# Lecture notes: designing a three-helix binder against an ArsR-type domain

The target is an HTH arsR-type domain-containing protein from Actinomycetes; proteins of this family are typically DNA-binding transcriptional regulators.

Target sequence: MAAAFKALSDPVRVRLLSLIASHPGGEAYVNTLSSAFDLTGPTISHHLRVLRNAGLIDCERRGTWVFYWVIPSALERLSAVLNVPAKTVP

The binder is a minibinder of 67 residues.

Starting design: SEEKRRIIREFLEEMEERYPSPEERARHAGLIELAVEAMEEMSSEADIRLYKQGMKDLLAYIDRLAQ

The predicted pose of the binder on its target:
Amino acid sequence: MAAAFKALSDPVRVRLLSLIASHPGGEAYVNTLSSAFDLTGPTISHHLRVLRNAGLIDCERRGTWVFYWVIPSALERLSAVLNVPAKTVP
Amino acid sequence: SEEKRRIIREFLEEMEERYPSPEERARHAGLIELAVEAMEEMSSEADIRLYKQGMKDLLAYIDRLAQ
């Protein structure tokens, strides 16, 4: 859960996540995602890896392309958990 | 900065419009608070605007999942 909060504290990553979520069919090609930003391919791949490691998205290679999709249960759990106060507030 | 405060204020006003009932606002309160905290930490107006738009779209997506 902490990784998900950190992943969503970056403007590029939040926008990436929303683009994947809104893409027709719920999946997006990496090239479509890269074209939406004025950023290099490796930079976009880094952000996608952070989102995937946080458990918010997954991916699959299909031929020469990589497709990304949002894990809906992860977003549902994040939304539900965020309405409960954190007990470990310093 | 005044521009950051204006963008955050607009975000909060848009959230009150989108979620007029206390129950709807409570469901999203955590993500809205996360968004305000994140925008407060940013220094670039472009980053803040990008983040605001992305968070609005994410909340809309979460609403569609609940339907």

Nothing here was tested at the bench: the structures, and every effect on binding, are a model's predictions.

In the modelled complex, the binder meets the target through its helices 2 and 3 and the loop between them. Its helix 1 makes no listed contact. The target's surface is mostly greasy, with L8, P11, V14, L75 and L82 prominent, but it also offers a positive charge at R15 and a polar side chain at N83.

On the binder's helix 2, the backbone at A26, R27, A29 and G30 hydrogen-bonds to the target's N83, while L31 covers L78 and L82, L34 rests on L8, and A38 meets S9. In the loop, M42 sits against P11. On helix 3, Y51 lies across L8, S9, D10, P11 and V14, and its side chain hydrogen-bonds to the backbone of L8. Nearby, D47 and L50 touch P11, L50 also reaches R15, M55 meets V14, and D57 forms a salt bridge with R15. Further along, L58 contacts L8, L17 and L75, Y61 covers A21, V70 and L75, and L65 meets P72.

Each candidate below changes one or two binder residues in the best design so far. Try to guess each outcome from the heading before reading on.

## G54->I

Log entry: G54->I against the best design so far, predicted far worse. The change is set aside. G54 is on the binder's helix 3, in light contact with the target's V14, R15 and S18. With I54 the model finds no placement it trusts, so there are no new contacts to read. A likely reason is size: glycine has no side chain, and isoleucine puts a bulky one where the two surfaces already meet.

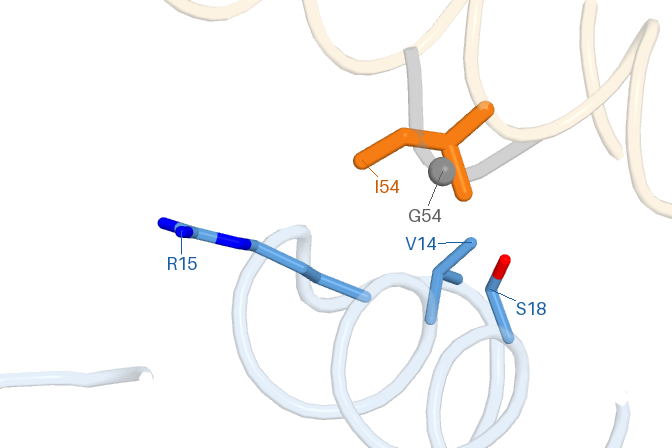
G54->I on the binder, with the old side chain in gray, the new one in orange, and the target's V14, R15 and S18 in blue. Here and below, any dashes link polar atoms that lie close in one sampled model; the discussion ignores those that don't recur across predictions.

## G54->L

G54->L versus the best design so far: much weaker, by prediction. The best design stays as it is. The same glycine, beside the target's V14, R15 and S18, now gains a leucine, and again the model cannot settle the complex. Leucine is shaped differently from isoleucine but is similarly bulky, which fits the idea that this spot has little room for a large side chain.

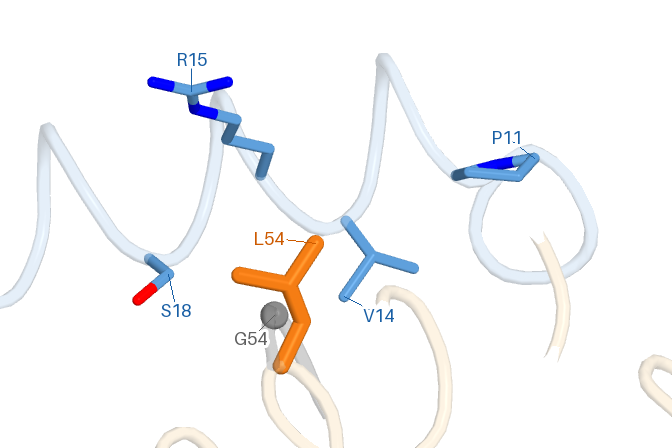
G54->L on the binder, with the target's P11, V14, R15 and S18.

## Y51->R

Swapped into the best design so far, the Y51->R change is predicted to impair binding severely, and it is not kept. Y51 is the binder's broadest contact, touching five target residues and hydrogen-bonding through its side chain to the backbone of L8. With R51 no reliable pose emerges. Arginine is long but charged, and probably a poor substitute for an aromatic ring against greasy P11 and V14.

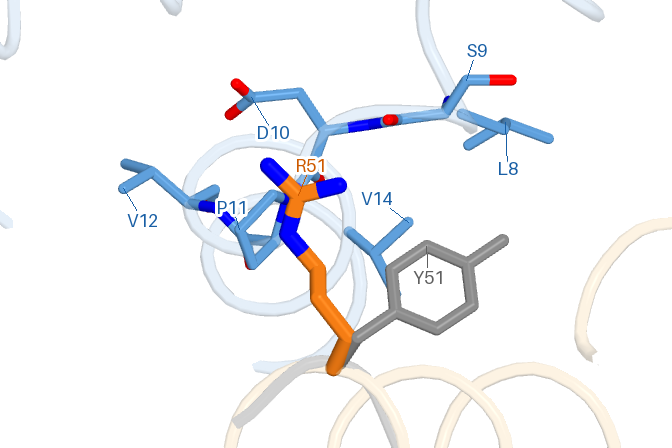
Y51->R on the binder, laid onto the earlier design's pose, with the target's L8, S9, D10, P11, V12 and V14.

## L31->M and E33->R

With L31->M and E33->R together, the binder is now predicted to bind the target more readily than the best design so far. Both changes are carried forward. On helix 2, L31 covers the target's L78 and L82; M31 keeps both and adds S79. E33 has no steady contact, while R33 lightly touches L82. Methionine's longer, flexible side chain may explain the extra reach, but the two changes came together, so the credit cannot be divided.

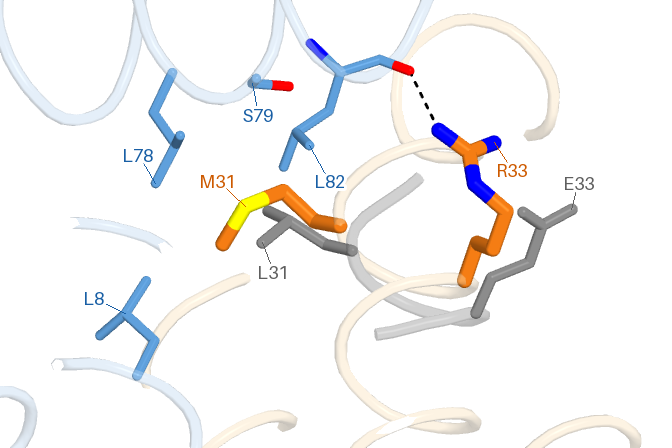
L31->M and E33->R on the binder, with the target's L8, L78, S79 and L82.

## G30->H

Log entry: G30->H against the best design so far, predicted worse. The design reverts to G30. This helix 2 glycine hydrogen-bonds through its backbone to the target's N83. H30 loses that bond and rests on L82 instead, and elsewhere the binder's Y61 loses its contact with V70. The bulk of histidine probably prevents the close backbone approach that glycine allows.

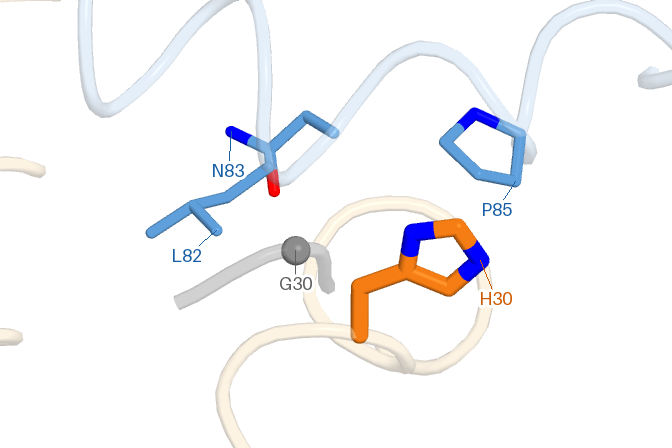
G30->H on the binder, with the target's L82, N83 and P85.

## L50->I

L50->I versus the best design so far: about equivalent, by prediction. With no gain, L50 stays. On helix 3, L50 sits against the target's P11 and R15, and I50 touches the same pair. The two side chains are equally greasy and similar in size, which probably explains the tie.

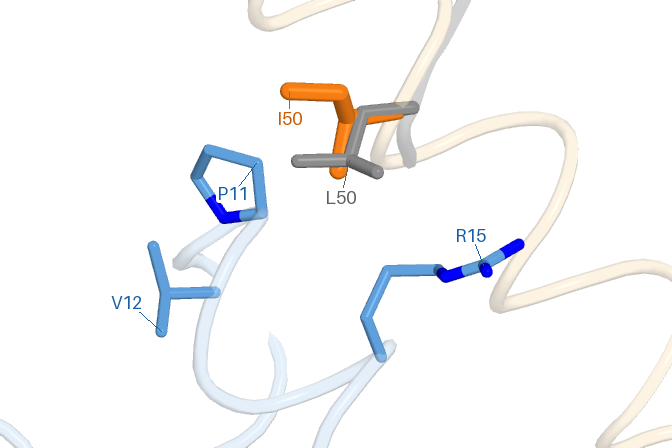
L50->I on the binder, with the target's P11, V12 and R15.

## L50->R

Swapped into the best design so far, the L50->R change is predicted to impair binding, and it is dropped. R50 still meets the target's P11 and R15, and even adds F37, so counting neighbors would mislead here. The likely problem is charge: the new arginine sits beside the target's own R15, and like charges repel.

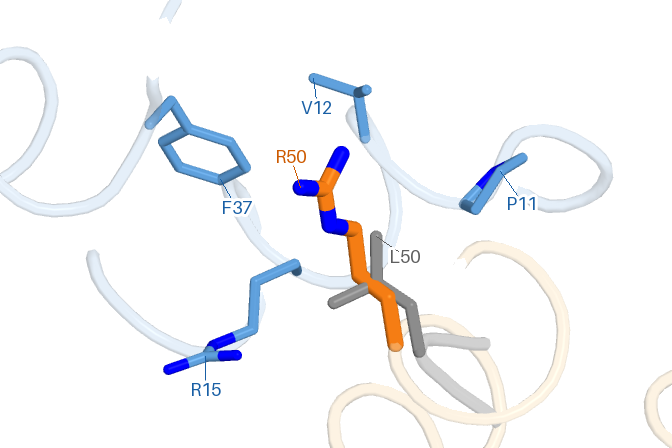
L50->R on the binder, with the target's P11, V12, R15 and F37.

## M42->F and M55->L

With M42->F and M55->L in place, the binder is predicted to bind the target less readily than the best design so far. Neither is kept. In the loop, M42 touches the target's P11, and F42 spreads onto S9 and D10 as well. On helix 3, M55 rests on V14, but L55 only grazes it. The weakened contact at V14 may outweigh the wider one in the loop, though the pair does not show which change does the harm.

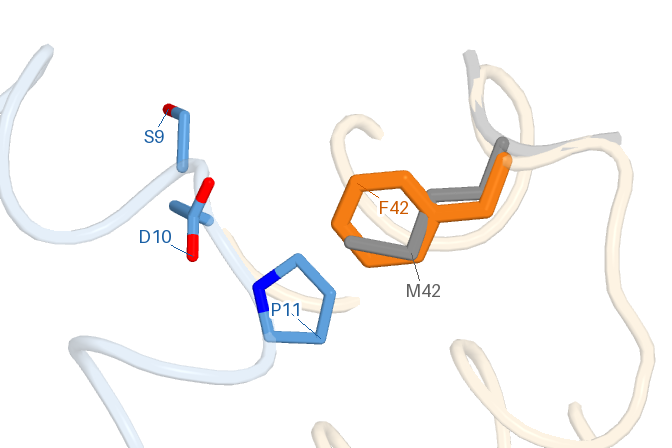
M42->F on the binder, with the target's S9, D10 and P11.

## L50->A and Y51->E

Log entry: L50->A with Y51->E against the best design so far, predicted far worse. Both are rejected. A50 loses the contacts with the target's P11 and R15. E51 gives up all of the tyrosine's contacts and only brushes L75 and S79, in a complex that now has a different pose. Together the changes remove greasy surface and add a negative charge, a plausible cause of the shift, but their separate shares are unknown.

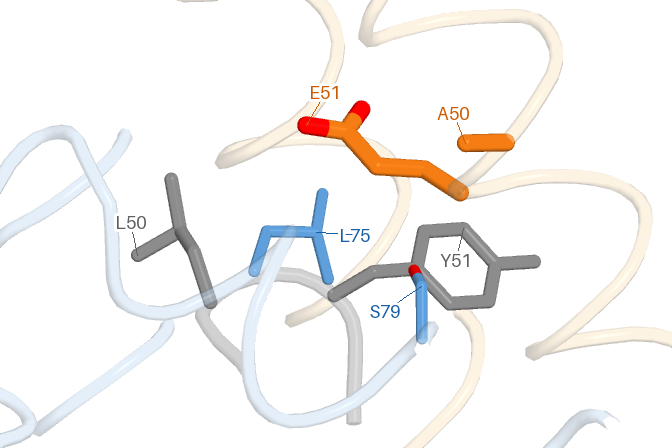
L50->A and Y51->E, with the old binder laid onto the new pose, and the target's L75 and S79.

## A29->Y and G30->N

A29->Y with G30->N versus the best design so far: much weaker, by prediction. The best design is unchanged. Both residues are on helix 2 near the target's N83, which A29 touches lightly and G30 hydrogen-bonds through its backbone. The model gives no dependable pose for the pair. Two larger side chains at such a close approach probably crowd it, but neither change can be blamed alone.

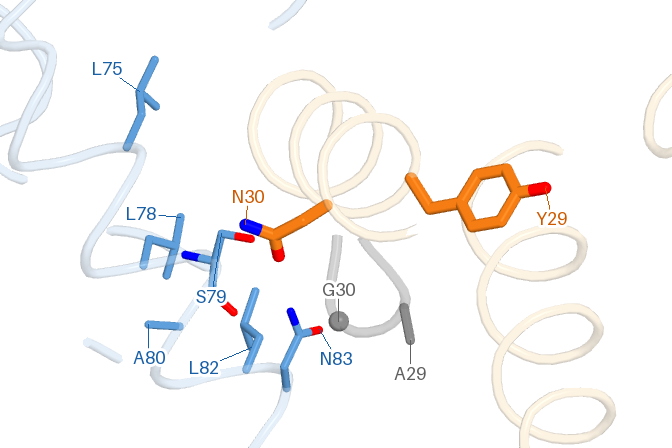
A29->Y and G30->N on the binder, laid onto the earlier design's pose, with the target's L75, L78, S79, A80, L82 and N83.

## A29->G and E37->R

Swapped into the best design so far, the A29->G and E37->R changes are predicted to leave binding about as it was, so they are not adopted. G29 keeps the slight touch on the target's N83. E37 only grazes F5, and R37 has no steady contact. Since neither position does much at the interface before or after, a flat result is unsurprising.

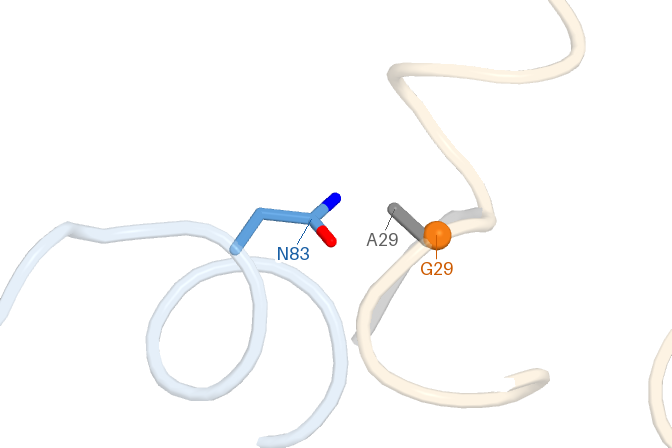
A29->G on the binder, with the target's N83.

## L65->Y

With L65->Y, the binder is now predicted to bind the target less readily than the best design so far. L65 is retained. Near the end of helix 3, it touches the target's P72 and E76; Y65 keeps only P72. The backbone hydrogen bond from the binder's G30 to N83 also disappears. Tyrosine's larger, more polar side chain probably suits this spot less well than leucine.

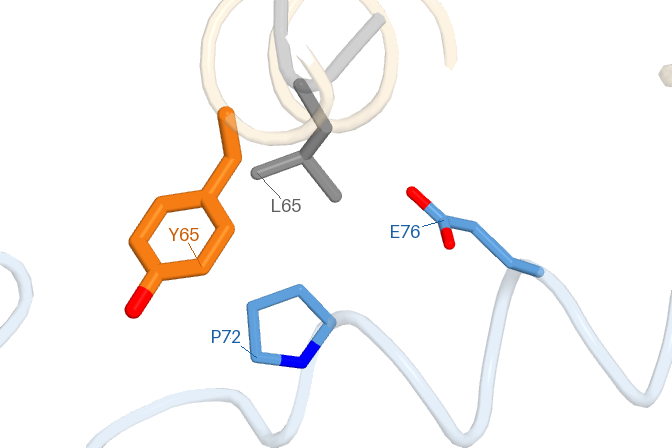
L65->Y on the binder, with the target's P72 and E76.

## M42->L and Y51->I

Log entry: M42->L with Y51->I against the best design so far, predicted worse. Neither is carried forward. L42 still meets the target's P11. I51 keeps P11 and V14 but loses L8, S9 and D10, along with the side-chain hydrogen bond to the backbone of L8. A new contact between the binder's L58 and S18 does not make up for this. Isoleucine is greasy but lacks the ring and hydroxyl, a likely cause, though M42->L may contribute.

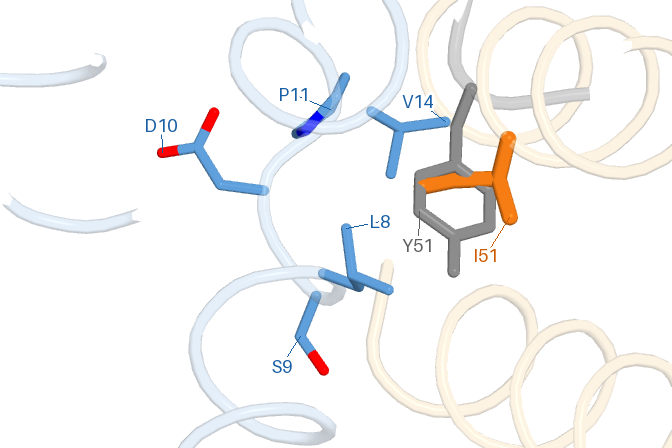
Y51->I on the binder, with the target's L8, S9, D10, P11 and V14.

## M42->R and R64->E

M42->R with R64->E versus the best design so far: much weaker, by prediction. Both are discarded. M42 sits on the target's P11, while R64, on helix 3, lightly touches A21. The model offers no trustworthy pose for the variant. Putting a charge where a greasy side chain met proline is a plausible fault, but R64->E also reverses a charge, and the two effects are not separated.

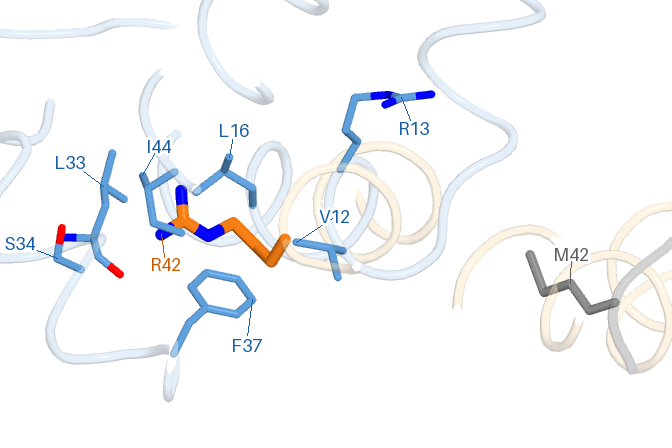
M42->R on the binder, laid onto the earlier design's pose, with the target's V12, R13, L16, L33, S34, F37 and I44.

## L50->G and Y61->I

Swapped into the best design so far, the L50->G and Y61->I changes are predicted to impair binding severely. The best design stands. L50 covers the target's P11 and R15, and Y61 covers A21, V70 and L75. With both altered, the model no longer gives a credible complex. Glycine removes the side chain at one contact and isoleucine removes the aromatic ring at another, so less surface is probably buried; the blame stays shared.

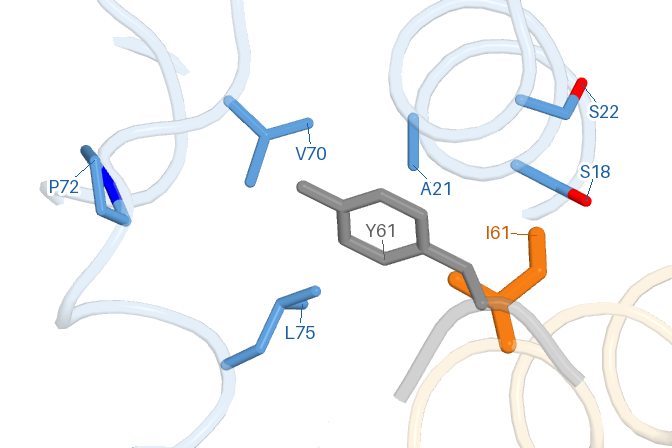
Y61->I on the binder, with the target's S18, A21, S22, V70, P72 and L75.

## L34->F

With L34->F, the binder is now predicted to bind the target more readily than the best design so far. F34 is carried forward. On helix 2, L34 touches the target's F5, L8 and L82, and F34 touches the same three. The contact list therefore does not explain the gain. One inference is that a larger aromatic side chain covers this greasy patch, which includes the aromatic F5, more fully.

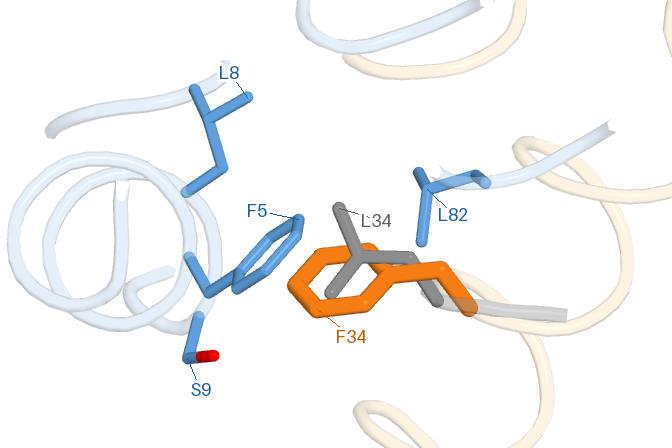
L34->F on the binder, with the target's F5, L8, S9 and L82.

## D47->G

Log entry: D47->G against the best design so far, predicted about equivalent. D47 remains. At the start of helix 3, D47 rests on the target's P11, and G47 only grazes it. Losing most of that contact costs little in the prediction, perhaps because an acidic side chain has no charge to pair with on a proline.

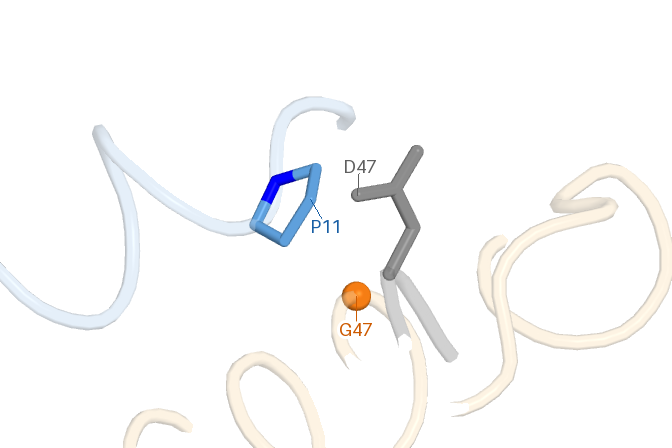
D47->G on the binder, with the target's P11.

## E37->R and I62->L

E37->R with I62->L versus the best design so far: stronger, by prediction. Both are carried forward. Residue 37 has no steady contact before or after. On helix 3, I62 only skims the target's L75, whereas L62 sits firmly against L75 and E76. The new contacts make I62->L the likelier source of the gain, and E37->R with A29->G was flat earlier, but no candidate tests I62->L alone.

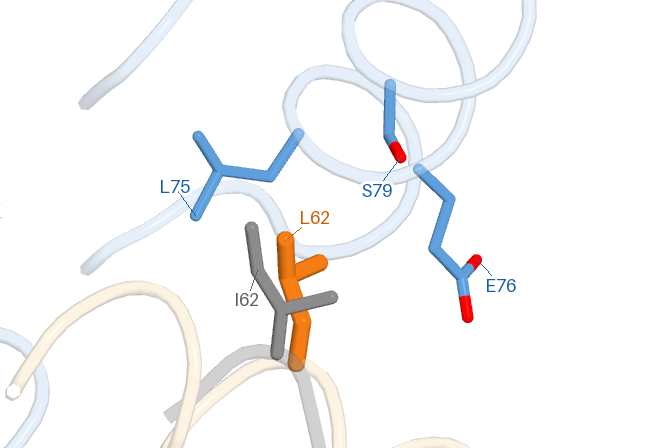
I62->L on the binder, with the target's L75, E76 and S79.

## E16->A and A29->G

Swapped into the best design so far, the E16->A and A29->G changes are not predicted to alter binding appreciably, and they are left out. E16 is on helix 1, away from the target, and A16 makes no steady contact either. G29 touches the target's N83 as lightly as A29 does. With the interface essentially untouched, there is little reason to expect a shift.

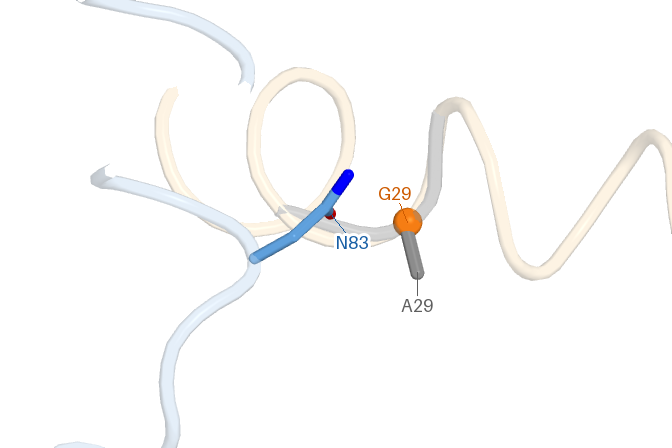
A29->G on the binder, with the target's N83.

## The final design

The overall best carries five changes from the start: L31->M, E33->R, L34->F, E37->R and I62->L. It is predicted to bind far better than the starting design, and the model is confident of its interface. There, the side chain of R33 hydrogen-bonds to the backbone of the target's L82, a contact not seen when that change first appeared.

Final design: SEEKRRIIREFLEEMEERYPSPEERARHAGMIRFAVRAMEEMSSEADIRLYKQGMKDLLAYLDRLAQ

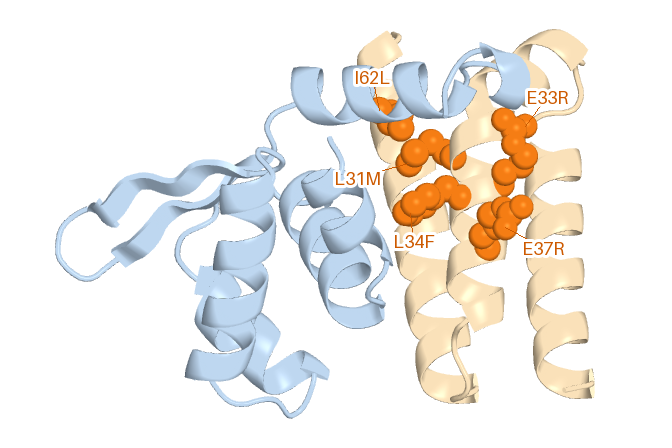
The whole final complex, with the target in pale blue, the binder in pale orange, and the side chains that differ from the start as orange spheres.

## What this target wants from a binder

The predictions favor a greasy, closely fitted surface with a few polar contacts. At binder position 51 they favor tyrosine, whose ring covers the target's S9 to V14 stretch while its side chain hydrogen-bonds to the backbone of L8. Arginine alone fails badly there, and glutamate and isoleucine do worse in combinations. Position 50 wants a mid-sized greasy side chain: leucine and isoleucine tie, while arginine, beside the target's R15, loses.

On helix 2, phenylalanine is favored at 34 against F5, L8 and L82. Methionine at 31 and arginine at 33 are favored as a pair. On helix 3, leucine at 65 beats tyrosine, and leucine at 62 looks helpful against L75 and E76, though it arrived with E37->R. Tyrosine at 61 and methionine at 42 and 55 are best kept for now, since they were changed only in losing pairs. D57, which pairs its charge with R15, was never varied.

Small residues matter too. The predictions favor glycine at 54, where both bulky replacements fail, and at 30, where the backbone meets N83 and histidine loses. Positions 16, 29 and 47 tolerate the small replacements tried, so they offer little to gain. Above all, the predictions advise against bulk where the backbones run close and against charge placed on the greasy patch or next to R15.